The binder lay across a mixed patch of its target, the general stress protein FMN-binding split barrel domain-containing protein from Actinokineospora. Part of this surface was formed by strands, and part by a helix and the loop leading into it. Everything reported here, structures and outcomes alike, was computed, and no binding was measured.

Target sequence: MAHSADTRKADTQKIDDLLSDVRIGMLATTGPDGAVVSRPMAHQESDGATVWFFAHRASRKVEHVLREPSVLLTYSATGTWLSLRGRASVVSDADRLRELWTTAAEAWLPEGPDSPESVLLRVDLESAEYWDTPGSKIATTIAYAKSKLTGERPDLGEHDKVDLT

Starting binder sequence: VNAKEELKKVRNELYKVLDVDDDDYVYALFTQIEDELMESFERRHGHDGPNEEEFKDAFVERAIALLEALKR

In silico complex, binder last:
Amino acid sequence: MAHSADTRKADTQKIDDLLSDVRIGMLATTGPDGAVVSRPMAHQESDGATVWFFAHRASRKVEHVLREPSVLLTYSATGTWLSLRGRASVVSDADRLRELWTTAAEAWLPEGPDSPESVLLRVDLESAEYWDTPGSKIATTIAYAKSKLTGERPDLGEHDKVDLT
Amino acid sequence: VNAKEELKKVRNELYKVLDVDDDDYVYALFTQIEDELMESFERRHGHDGPNEEEFKDAFVERAIALLEALKR
């Protein structure tokens, strides 16, 4: 009966572990004409269910997200690929910005964490797919729970046998 | 050296060279520099780590070198 909470903690930990090895991915957003566009983004923090980015309040991606919050995050590295679907929101939180502040952030947001131009982009993950090894595994799908979602965790045996043809 | 002001100049110059409307690529480059420096300082300092001023000075030097490499 309480297995879902323990299972989701393990799934989010797995995604967090993968994201700790790959910091820069592509964030895809929907522009005003319906075109999908993407750009490289370096995440500041992840717990496997939420991914945080710094952003300029006036940036194009913030405009996109405020109108259409559905986004896709993709990461690609040697032996590791991630496809993360989620919903993005813009967060004005100077305390959080200061908590995550780094030298790179100081260079990029020179007005500092207290400026209204410095915001966070929060992406709440709805589903995750990853490819983490060159072995027999082809894909493992992780669905983050709302009560109506299926496949809260992958069946390791069945997913190991996914046919790509 | 005023690291904050030098970094602001580096960012603005990168925008001119890269001709991007969105500066997310600039931040990706800065985070790569930061990650490389963190790894390098860990090897030299062990668990003591670098002091903040030393780290920022190294970051500025690397960021300026990047900008100069991008200029034609």
């Amino acid at each position: 009966m309480a297995h879902s909470a323990d299972t989701r903690k393990a799934d989010t930990q797995k995604i967090d572990d993968l994201l700790s090895d790959v910091r820069i991915g592509m964030l895809a957003t929907t522009g005003p004409d319906g075109a999908v566009v993407s750009r490289p983004m370096a995440h500041q923090e992840s717990d496997g269910a939420t991914v945080w980015f710094f952003a300029h309040r006036a940036s194009r991606k913030v405009e996109h997200v405020l109108r259409e919050p559905s986004v896709l995050l993709t990461y690609s590295a040697t032996g590791t690929w991630l496809s993360l679907r989620g919903r993005a929101s813009v967060v004005s939180d100077a305390d959080r910005l200061r908590e995550l502040w780094t030298t790179a952030a100081e260079a990029w947001l020179p007005e500092g964490p207290d400026s209204p131009e410095s915001v966070l982009l929060r992406v709440d993950l709805e589903s995750a797919e990853y490819w983490d090894t060159p072995g027999s595994k082809i894909a493992t799908t992780i669905a983050y729970a709302k009560s109506k979602l299926t496949g809260e965790r992958p069946d390791l045996g069945e997913h190991d046998k996914v046919d790509l043809t | 050296v005023n690291a904050k002001e030098e970094l602001k100049k580096v960012r603005n110059e990168l925008y001119k060279v890269l001709d991007v409307d969105d500066d997310d690529y600039v931040y990706a480059l800065f985070t790569q520099i930061e990650d490389e420096l963190m790894e390098s300082f860990e090897r030299r300092h062990g668990h003591d780590g670098p002091n903040e001023e030393e780290f920022k000075d190294a970051f500025v030097e690397r960021a300026i070198a990047l900008l100069e490499a991008l200029k034609r």

The target strands contributed R23, I24, P40, M41, A42, Q44, F54, A55 and H56, with R60 and K61 close by. The target helix contributed T103 to W108, next to loop residues T102, L109 and P110. Most of the binder's contacts came from its helix 2, with helices 1 and 3 flanking it against the target helix. Each mutant below was compared with the parent, meaning the best design up to that point.

## Mutant 1: D24I and F59L

As long as the substitutions D to I at position 24 and F to L at position 59 were included, the binder was predicted to fall far behind the parent. In the parent, binder D24 on helix 2 formed a salt bridge with target K61, and F59 on helix 3 packed against target T103, A104 and A107. The mutant had no reliably placed interface to compare. Isoleucine has no charge to pair with K61, which may have contributed, but the two effects were not separated. The parent was retained.

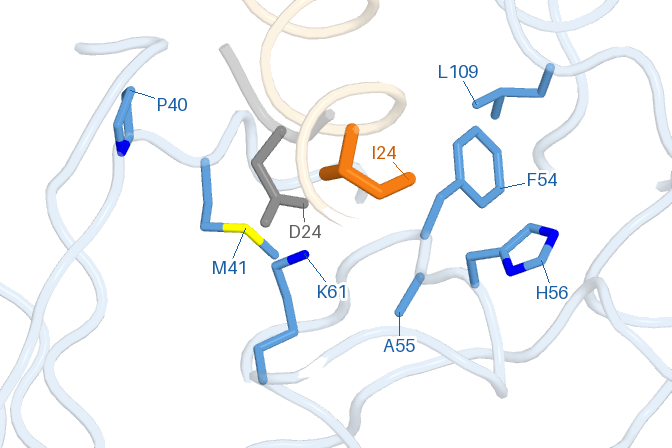
Close-up of D to I at position 24 near target M41, H56 and K61, with the old side chain gray, the new one orange and the target residues blue. Only one of the repeated predictions is pictured each time, with dashes for its possible hydrogen bonds; the text follows the consensus of the predictions, so the two can differ.

## Mutant 2: E34L and K56E

Annotation for the binder: E to L at position 34 with K to E at position 56 made it bind the target far worse, by prediction. Binder E34, on helix 2, had hydrogen-bonded to target T102 and to the backbone of T103 and A104. K56, on helix 3, had paired with target E106. The new contacts could not be read with confidence. Leucine cannot make side-chain hydrogen bonds and glutamate would repel E106, so either substitution could have done harm. The parent stayed in place.

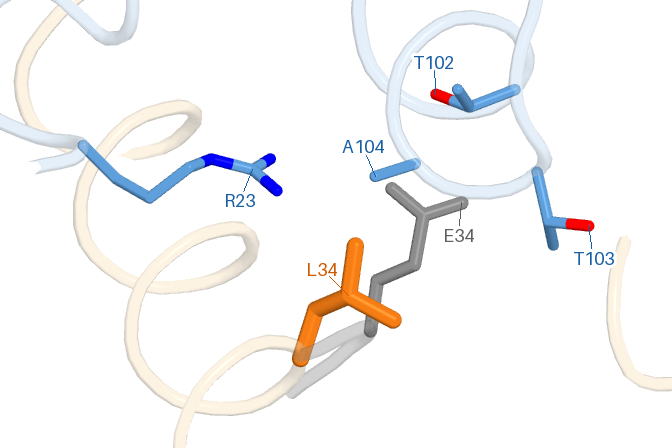
Close-up of E to L at position 34, with target R23, T102, T103 and A104.

## Mutant 3: R11N and E34I

One would expect the mutant with R to N at position 11 and E to I at position 34, compared with the parent, to bind the target far more weakly. Binder R11, on helix 1, had hydrogen-bonded to the backbone of target W108 and packed on W108 and P110. E34 again supplied the bonds to T102, T103 and A104. No trustworthy arrangement emerged for the mutant. Isoleucine, like leucine, cannot replace those side-chain hydrogen bonds, a plausible but unisolated cause. The parent was unchanged.

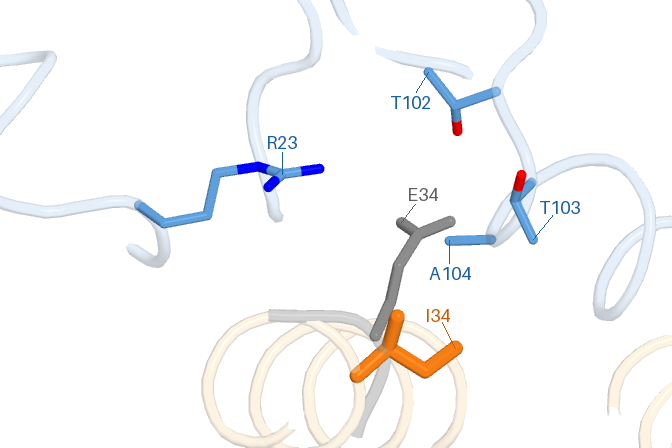
Close-up of E to I at position 34, with target R23, T102, T103 and A104.

## Mutant 4: Y25F and D35T

As long as Y to F at position 25 and D to T at position 35 were included, the binder was predicted to underperform the parent. Both positions lie on helix 2. F25 still packed on target P40, as Y25 had. D35 had formed a salt bridge with target R23, whereas T35 made only marginal contact with it. The loss of a negative charge beside R23 probably mattered more than the change at 25. The parent was kept.

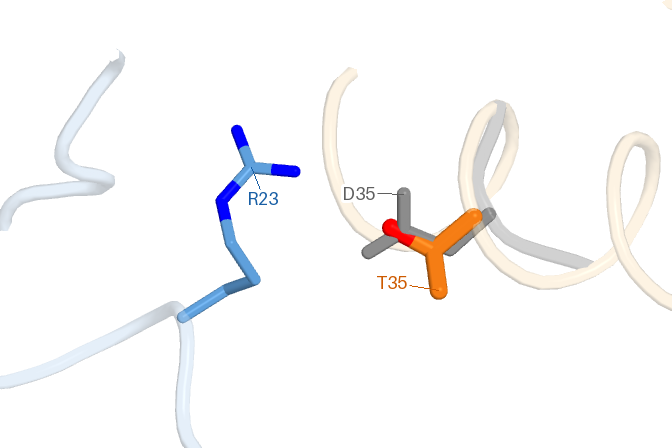
Close-up of D to T at position 35, with target R23.

## Mutant 5: Y27F and E34Q

Annotation for the binder: Y to F at position 27 with E to Q at position 34 made it bind the target better, by prediction. F27 kept the packing of Y27 on target A42, Q44, F54, A104, A105 and W108, but lost the hydrogen bond to Q44. Q34 kept its bonds to the backbone of T103 and A104, and packed on T102 instead of hydrogen-bonding to it. The contacts showed what was preserved, not why the prediction improved. This mutant, with F27 and Q34, became the parent.

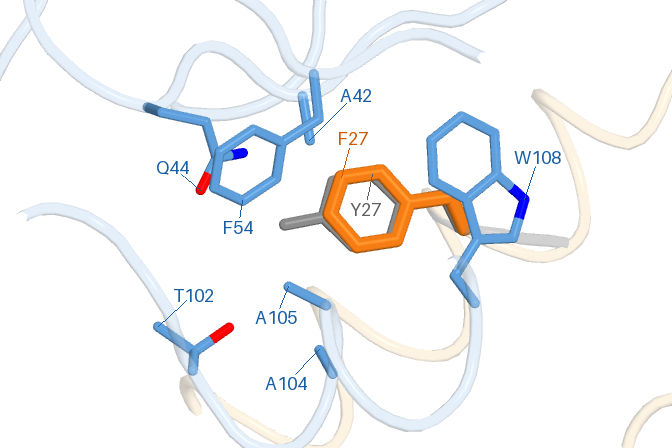
Close-up of Y to F at position 27, with target A42, Q44, F54, A104, A105 and W108.

## Mutant 6: L7T and K56F

One would expect the mutant with L to T at position 7 and K to F at position 56, compared with the parent, to bind the target far more weakly. On helix 1, L7 had packed on target A107, while T7 touched E106 instead. On helix 3, F56 packed on target T103 but gave up the salt bridge of K56 with E106. Losing that charge pair probably hurt, though the smaller, more polar residue at 7 could have contributed. The parent was carried on.

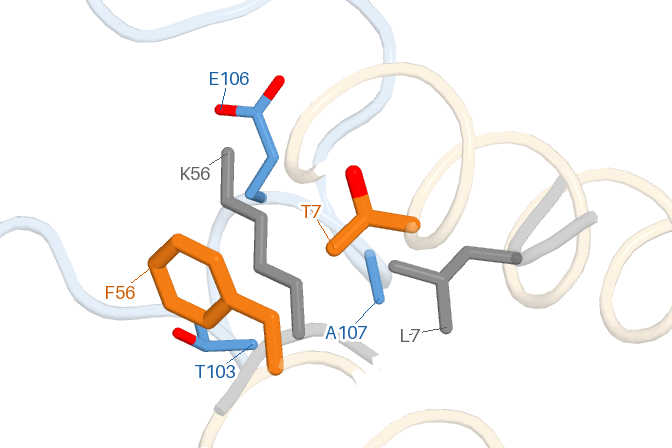
Close-up of L to T at position 7 and K to F at position 56, with target T103, E106 and A107.

## Mutant 7: D23G and A28V

As long as D to G at position 23 and A to V at position 28 were included, the binder was predicted to outbind the parent. G23, near the start of helix 2, kept its backbone hydrogen bond to target W108 but lost the side-chain contacts of D23 with H56 and W108. V28 still packed on target I24 and also reached P40 and M41. The added nonpolar contact may have helped, although the pair was tested together. G23 and V28 entered the parent.

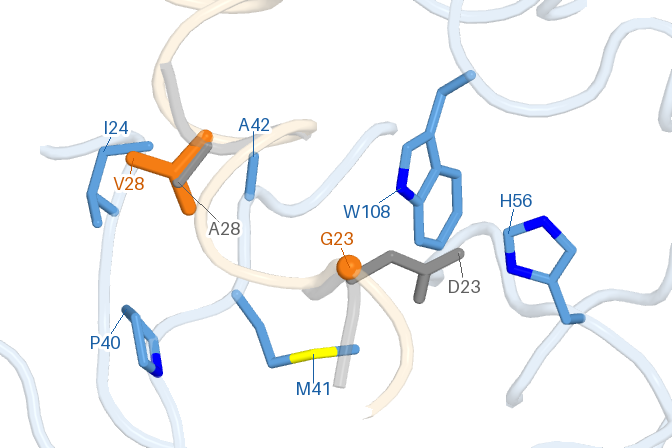
Close-up of A to V at position 28 and D to G at position 23, with target I24, P40, M41, H56 and W108.

## Mutant 8: G23S and D35Q

Annotation for the binder: G to S at position 23 with D to Q at position 35 made it bind the target worse, by prediction. S23 added a side-chain hydrogen bond and packing on target W108. Q35, however, lost the salt bridge of D35 with target R23 and scarcely met that residue. As with threonine at 35, the missing negative charge is a likely cause. The parent remained as it was.

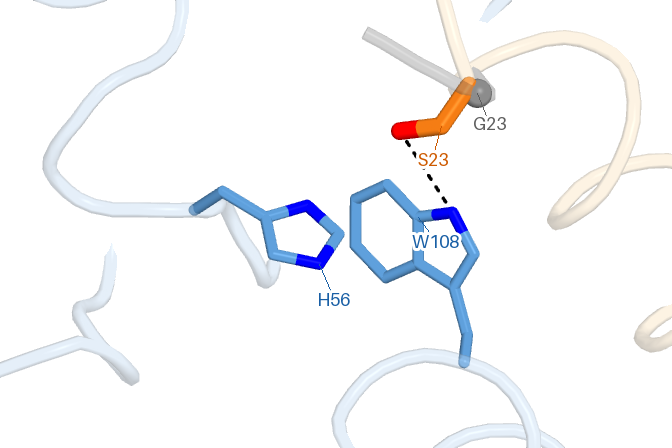
Close-up of G to S at position 23, with target H56 and W108.

## Mutant 9: D21P and Q34E

One would expect the mutant with D to P at position 21 and Q to E at position 34, compared with the parent, to bind the target about as tightly. At the start of helix 2, P21 lost the salt bridge of D21 with target R60. E34 kept the bonds to the backbone of T103 and A104 and regained one to T102. That polar anchoring may have helped hold the prediction level. The parent was not replaced.

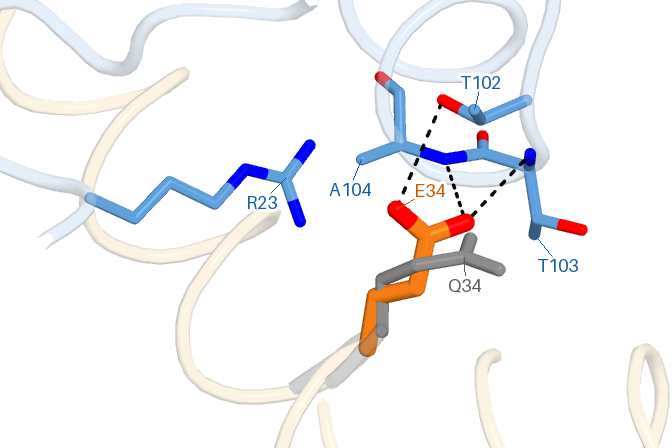
Close-up of Q to E at position 34, with target R23, T102, T103 and A104.

## Mutant 10: V28F and Q34A

As long as V to F at position 28 and Q to A at position 34 were included, the binder was predicted to fall far short of the parent. V28 had packed on target I24, P40 and M41, and Q34 had bonded to the backbone of T103 and A104. The mutant's interface was too uncertain to interpret. Phenylalanine may have been too bulky at 28, and alanine cannot make the side-chain bonds at 34. The parent held its place.

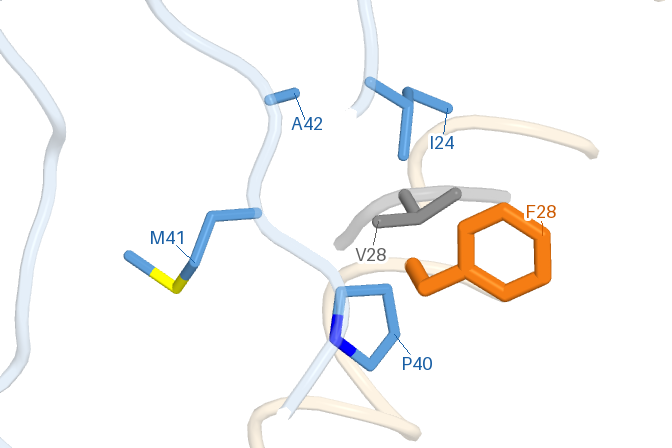
Close-up of V to F at position 28, with target I24, P40, M41 and A42.

## Mutant 11: D21P and Q34D

Annotation for the binder: D to P at position 21 with Q to D at position 34 made it bind the target no differently, by prediction. P21 still packed on target R60 without the salt bridge. D34, although shorter than Q34, kept the hydrogen bonds to the backbone of T103 and A104 and the packing on A104. The retained polar contacts fit the level result. The parent went forward unaltered.

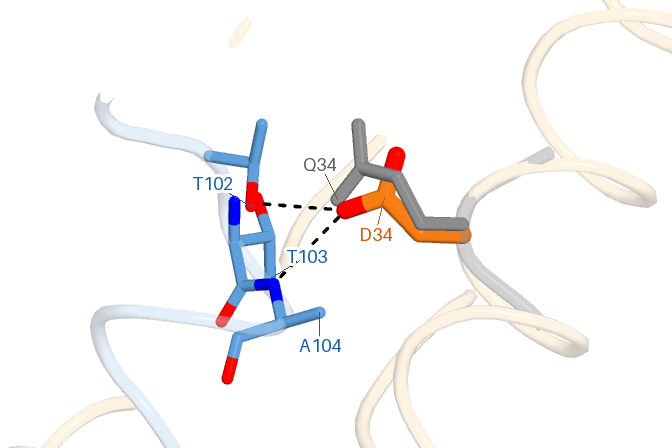
Close-up of Q to D at position 34, with target T102, T103 and A104.

## Mutant 12: D24A and Q34N

One would expect the mutant with D to A at position 24 and Q to N at position 34, compared with the parent, to bind the target far more weakly. N34 kept the bonds to the backbone of target T103 and A104. A24 touched only R39, losing the packing of D24 on M41 and its salt bridge with K61. The lost charge at 24 was the likelier cause, but N34 was not tested alone. The parent was preserved.

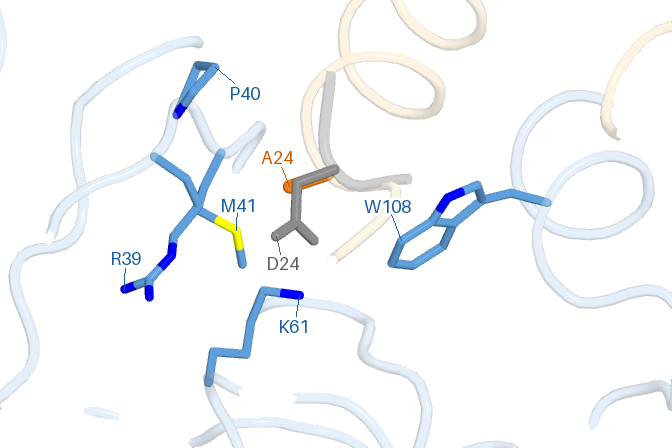
Close-up of D to A at position 24, with target R39, M41 and K61.

## Mutant 13: G23M and F27M

As long as G to M at position 23 and F to M at position 27 were included, the binder was predicted to outbind the parent. M23 kept the backbone hydrogen bond to target W108, with no side-chain contact recorded. M27 still packed on F54, A104, A105 and W108, but no longer on A42 or Q44. Nearby, binder V20 now packed on target H56, while K4 lost its salt bridge with E106. These mixed changes did not clearly explain the gain. M23 and M27 joined the parent.

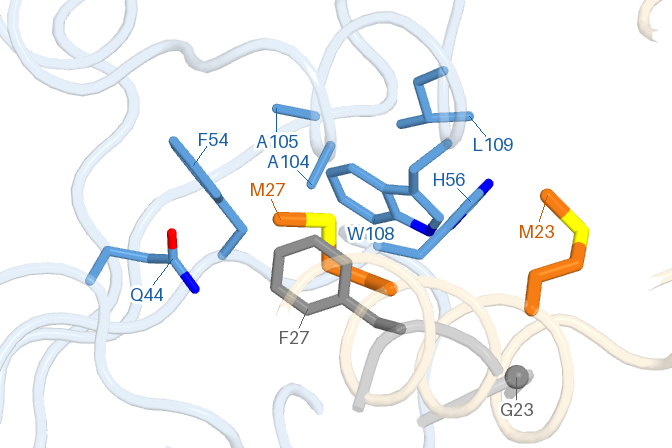
Close-up of F to M at position 27 and G to M at position 23, with target F54, H56, A104, A105 and W108.

## Mutant 14: T31V and Q34E

Annotation for the binder: T to V at position 31 with Q to E at position 34 made it bind the target far worse, by prediction. On helix 2, V31 still packed on target R23 and A42 but lost the hydrogen bond of T31 to Q44. E34 matched the contacts of Q34. Valine's nonpolar side chain could not replace the bond to Q44, a probable contributor. D24 also lost its bond to the backbone of H56. The parent was retained.

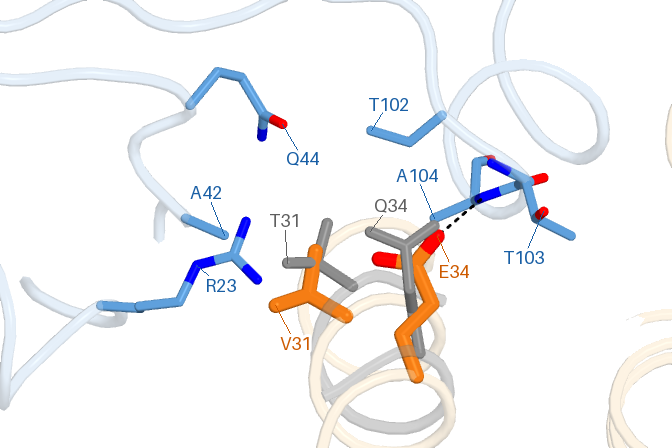
Close-up of T to V at position 31 and Q to E at position 34, with target R23, A42, Q44, T103 and A104.

## Mutant 15: M27F and Q34E

One would expect the mutant with M to F at position 27 and Q to E at position 34, compared with the parent, to bind the target about as tightly. F27 kept the packing of M27 on target F54, A104, A105 and W108 and added Q44. E34 again matched Q34 at T103 and A104. Both residues at 27 are large and nonpolar, which may be why little changed. The parent stood.

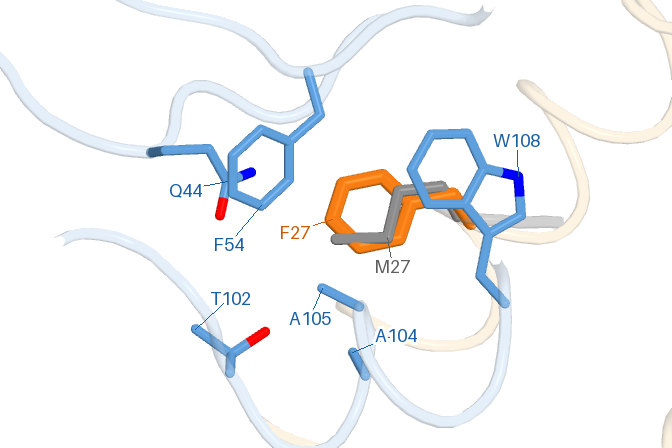
Close-up of M to F at position 27, with target Q44, F54, A104, A105 and W108.

## Mutant 16: V28I and F30W

As long as V to I at position 28 and F to W at position 30 were included, the binder was predicted to trail the parent by a wide margin. V28 had packed on target I24, M41 and A42, and F30 on A104, A107 and W108. No dependable contacts could be assigned to the mutant. Both new side chains are larger, so crowding is possible, but neither was isolated. The parent was kept.

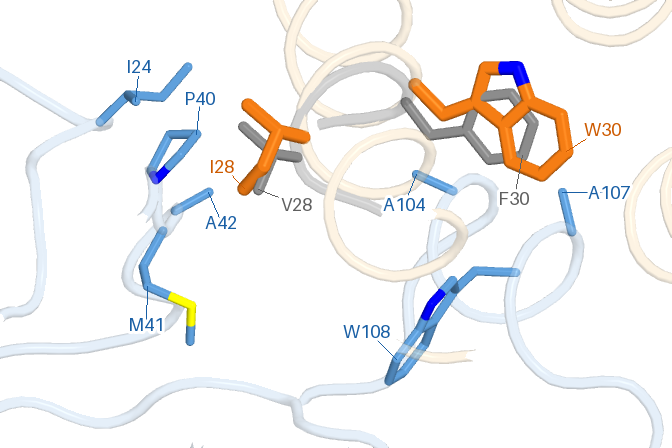
Close-up of V to I at position 28 and F to W at position 30, with target I24, M41, A42, A104, A107 and W108.

## Mutant 17: M23G and Q34E

Annotation for the binder: M to G at position 23 with Q to E at position 34 made it bind the target worse, by prediction. G23 kept the backbone hydrogen bond to target W108, and E34 gained a bond to T102. V20 lost its packing on H56. The contacts at the two substituted positions did not account for the decline; the loss of methionine's nonpolar bulk is one possibility. The parent was not displaced.

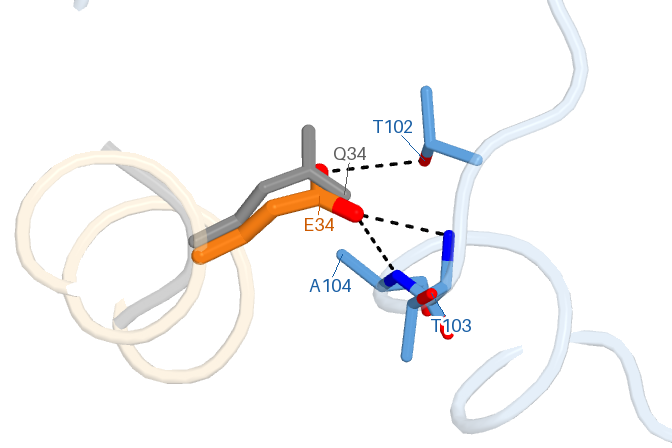
Close-up of Q to E at position 34, with target T102, T103 and A104.

## Final design

The best design overall was therefore the mutant carrying M23 and M27, together with the earlier V28 and Q34. It was predicted to bind far better than the starting design.

Final binder sequence: VNAKEELKKVRNELYKVLDVDDMDYVMVLFTQIQDELMESFERRHGHDGPNEEEFKDAFVERAIALLEALKR

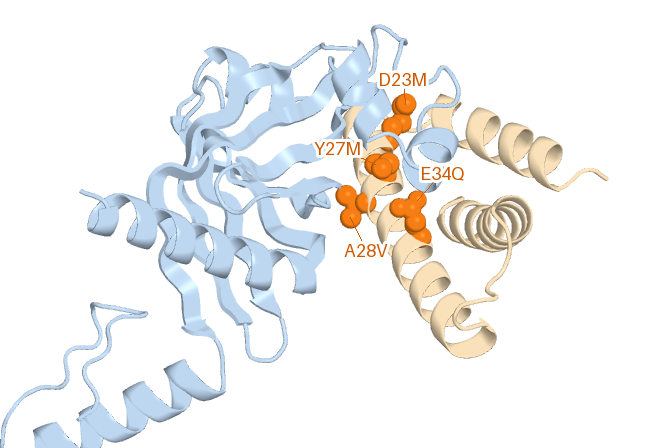
The whole final complex, with the target pale blue, the binder pale orange and the side chains that differ from the start shown as orange spheres.

## What this target wants from a binder

The predictions favored a helix that sets nonpolar side chains between the target's strands and its helix. Position 27 accepted tyrosine, phenylalanine or methionine against F54, A104, A105 and W108. Valine suited position 28, facing I24 and M41; mutants with phenylalanine or isoleucine there fared far worse, though each carried a second substitution. F30 is best kept for A104, A107 and W108, on the evidence of one paired test.

Position 34 needs a polar side chain that reaches the backbone of T103 and A104. Glutamine, glutamate and aspartate all served, while every mutant with leucine, isoleucine or alanine there fell far behind. Asparagine remains unresolved.

Acidic residues are favored at 24, facing K61, and at 35, facing R23. K56 suits E106, and T31 suits Q44, though partner substitutions leave some doubt about each. The charge at 21 seemed dispensable in the two mutants that lost it. At 23, methionine is favored, for reasons the contacts leave unclear.

The main things to avoid are nonpolar residues at 34, the loss of acidic charge at 24 or 35, and extra bulk at 28.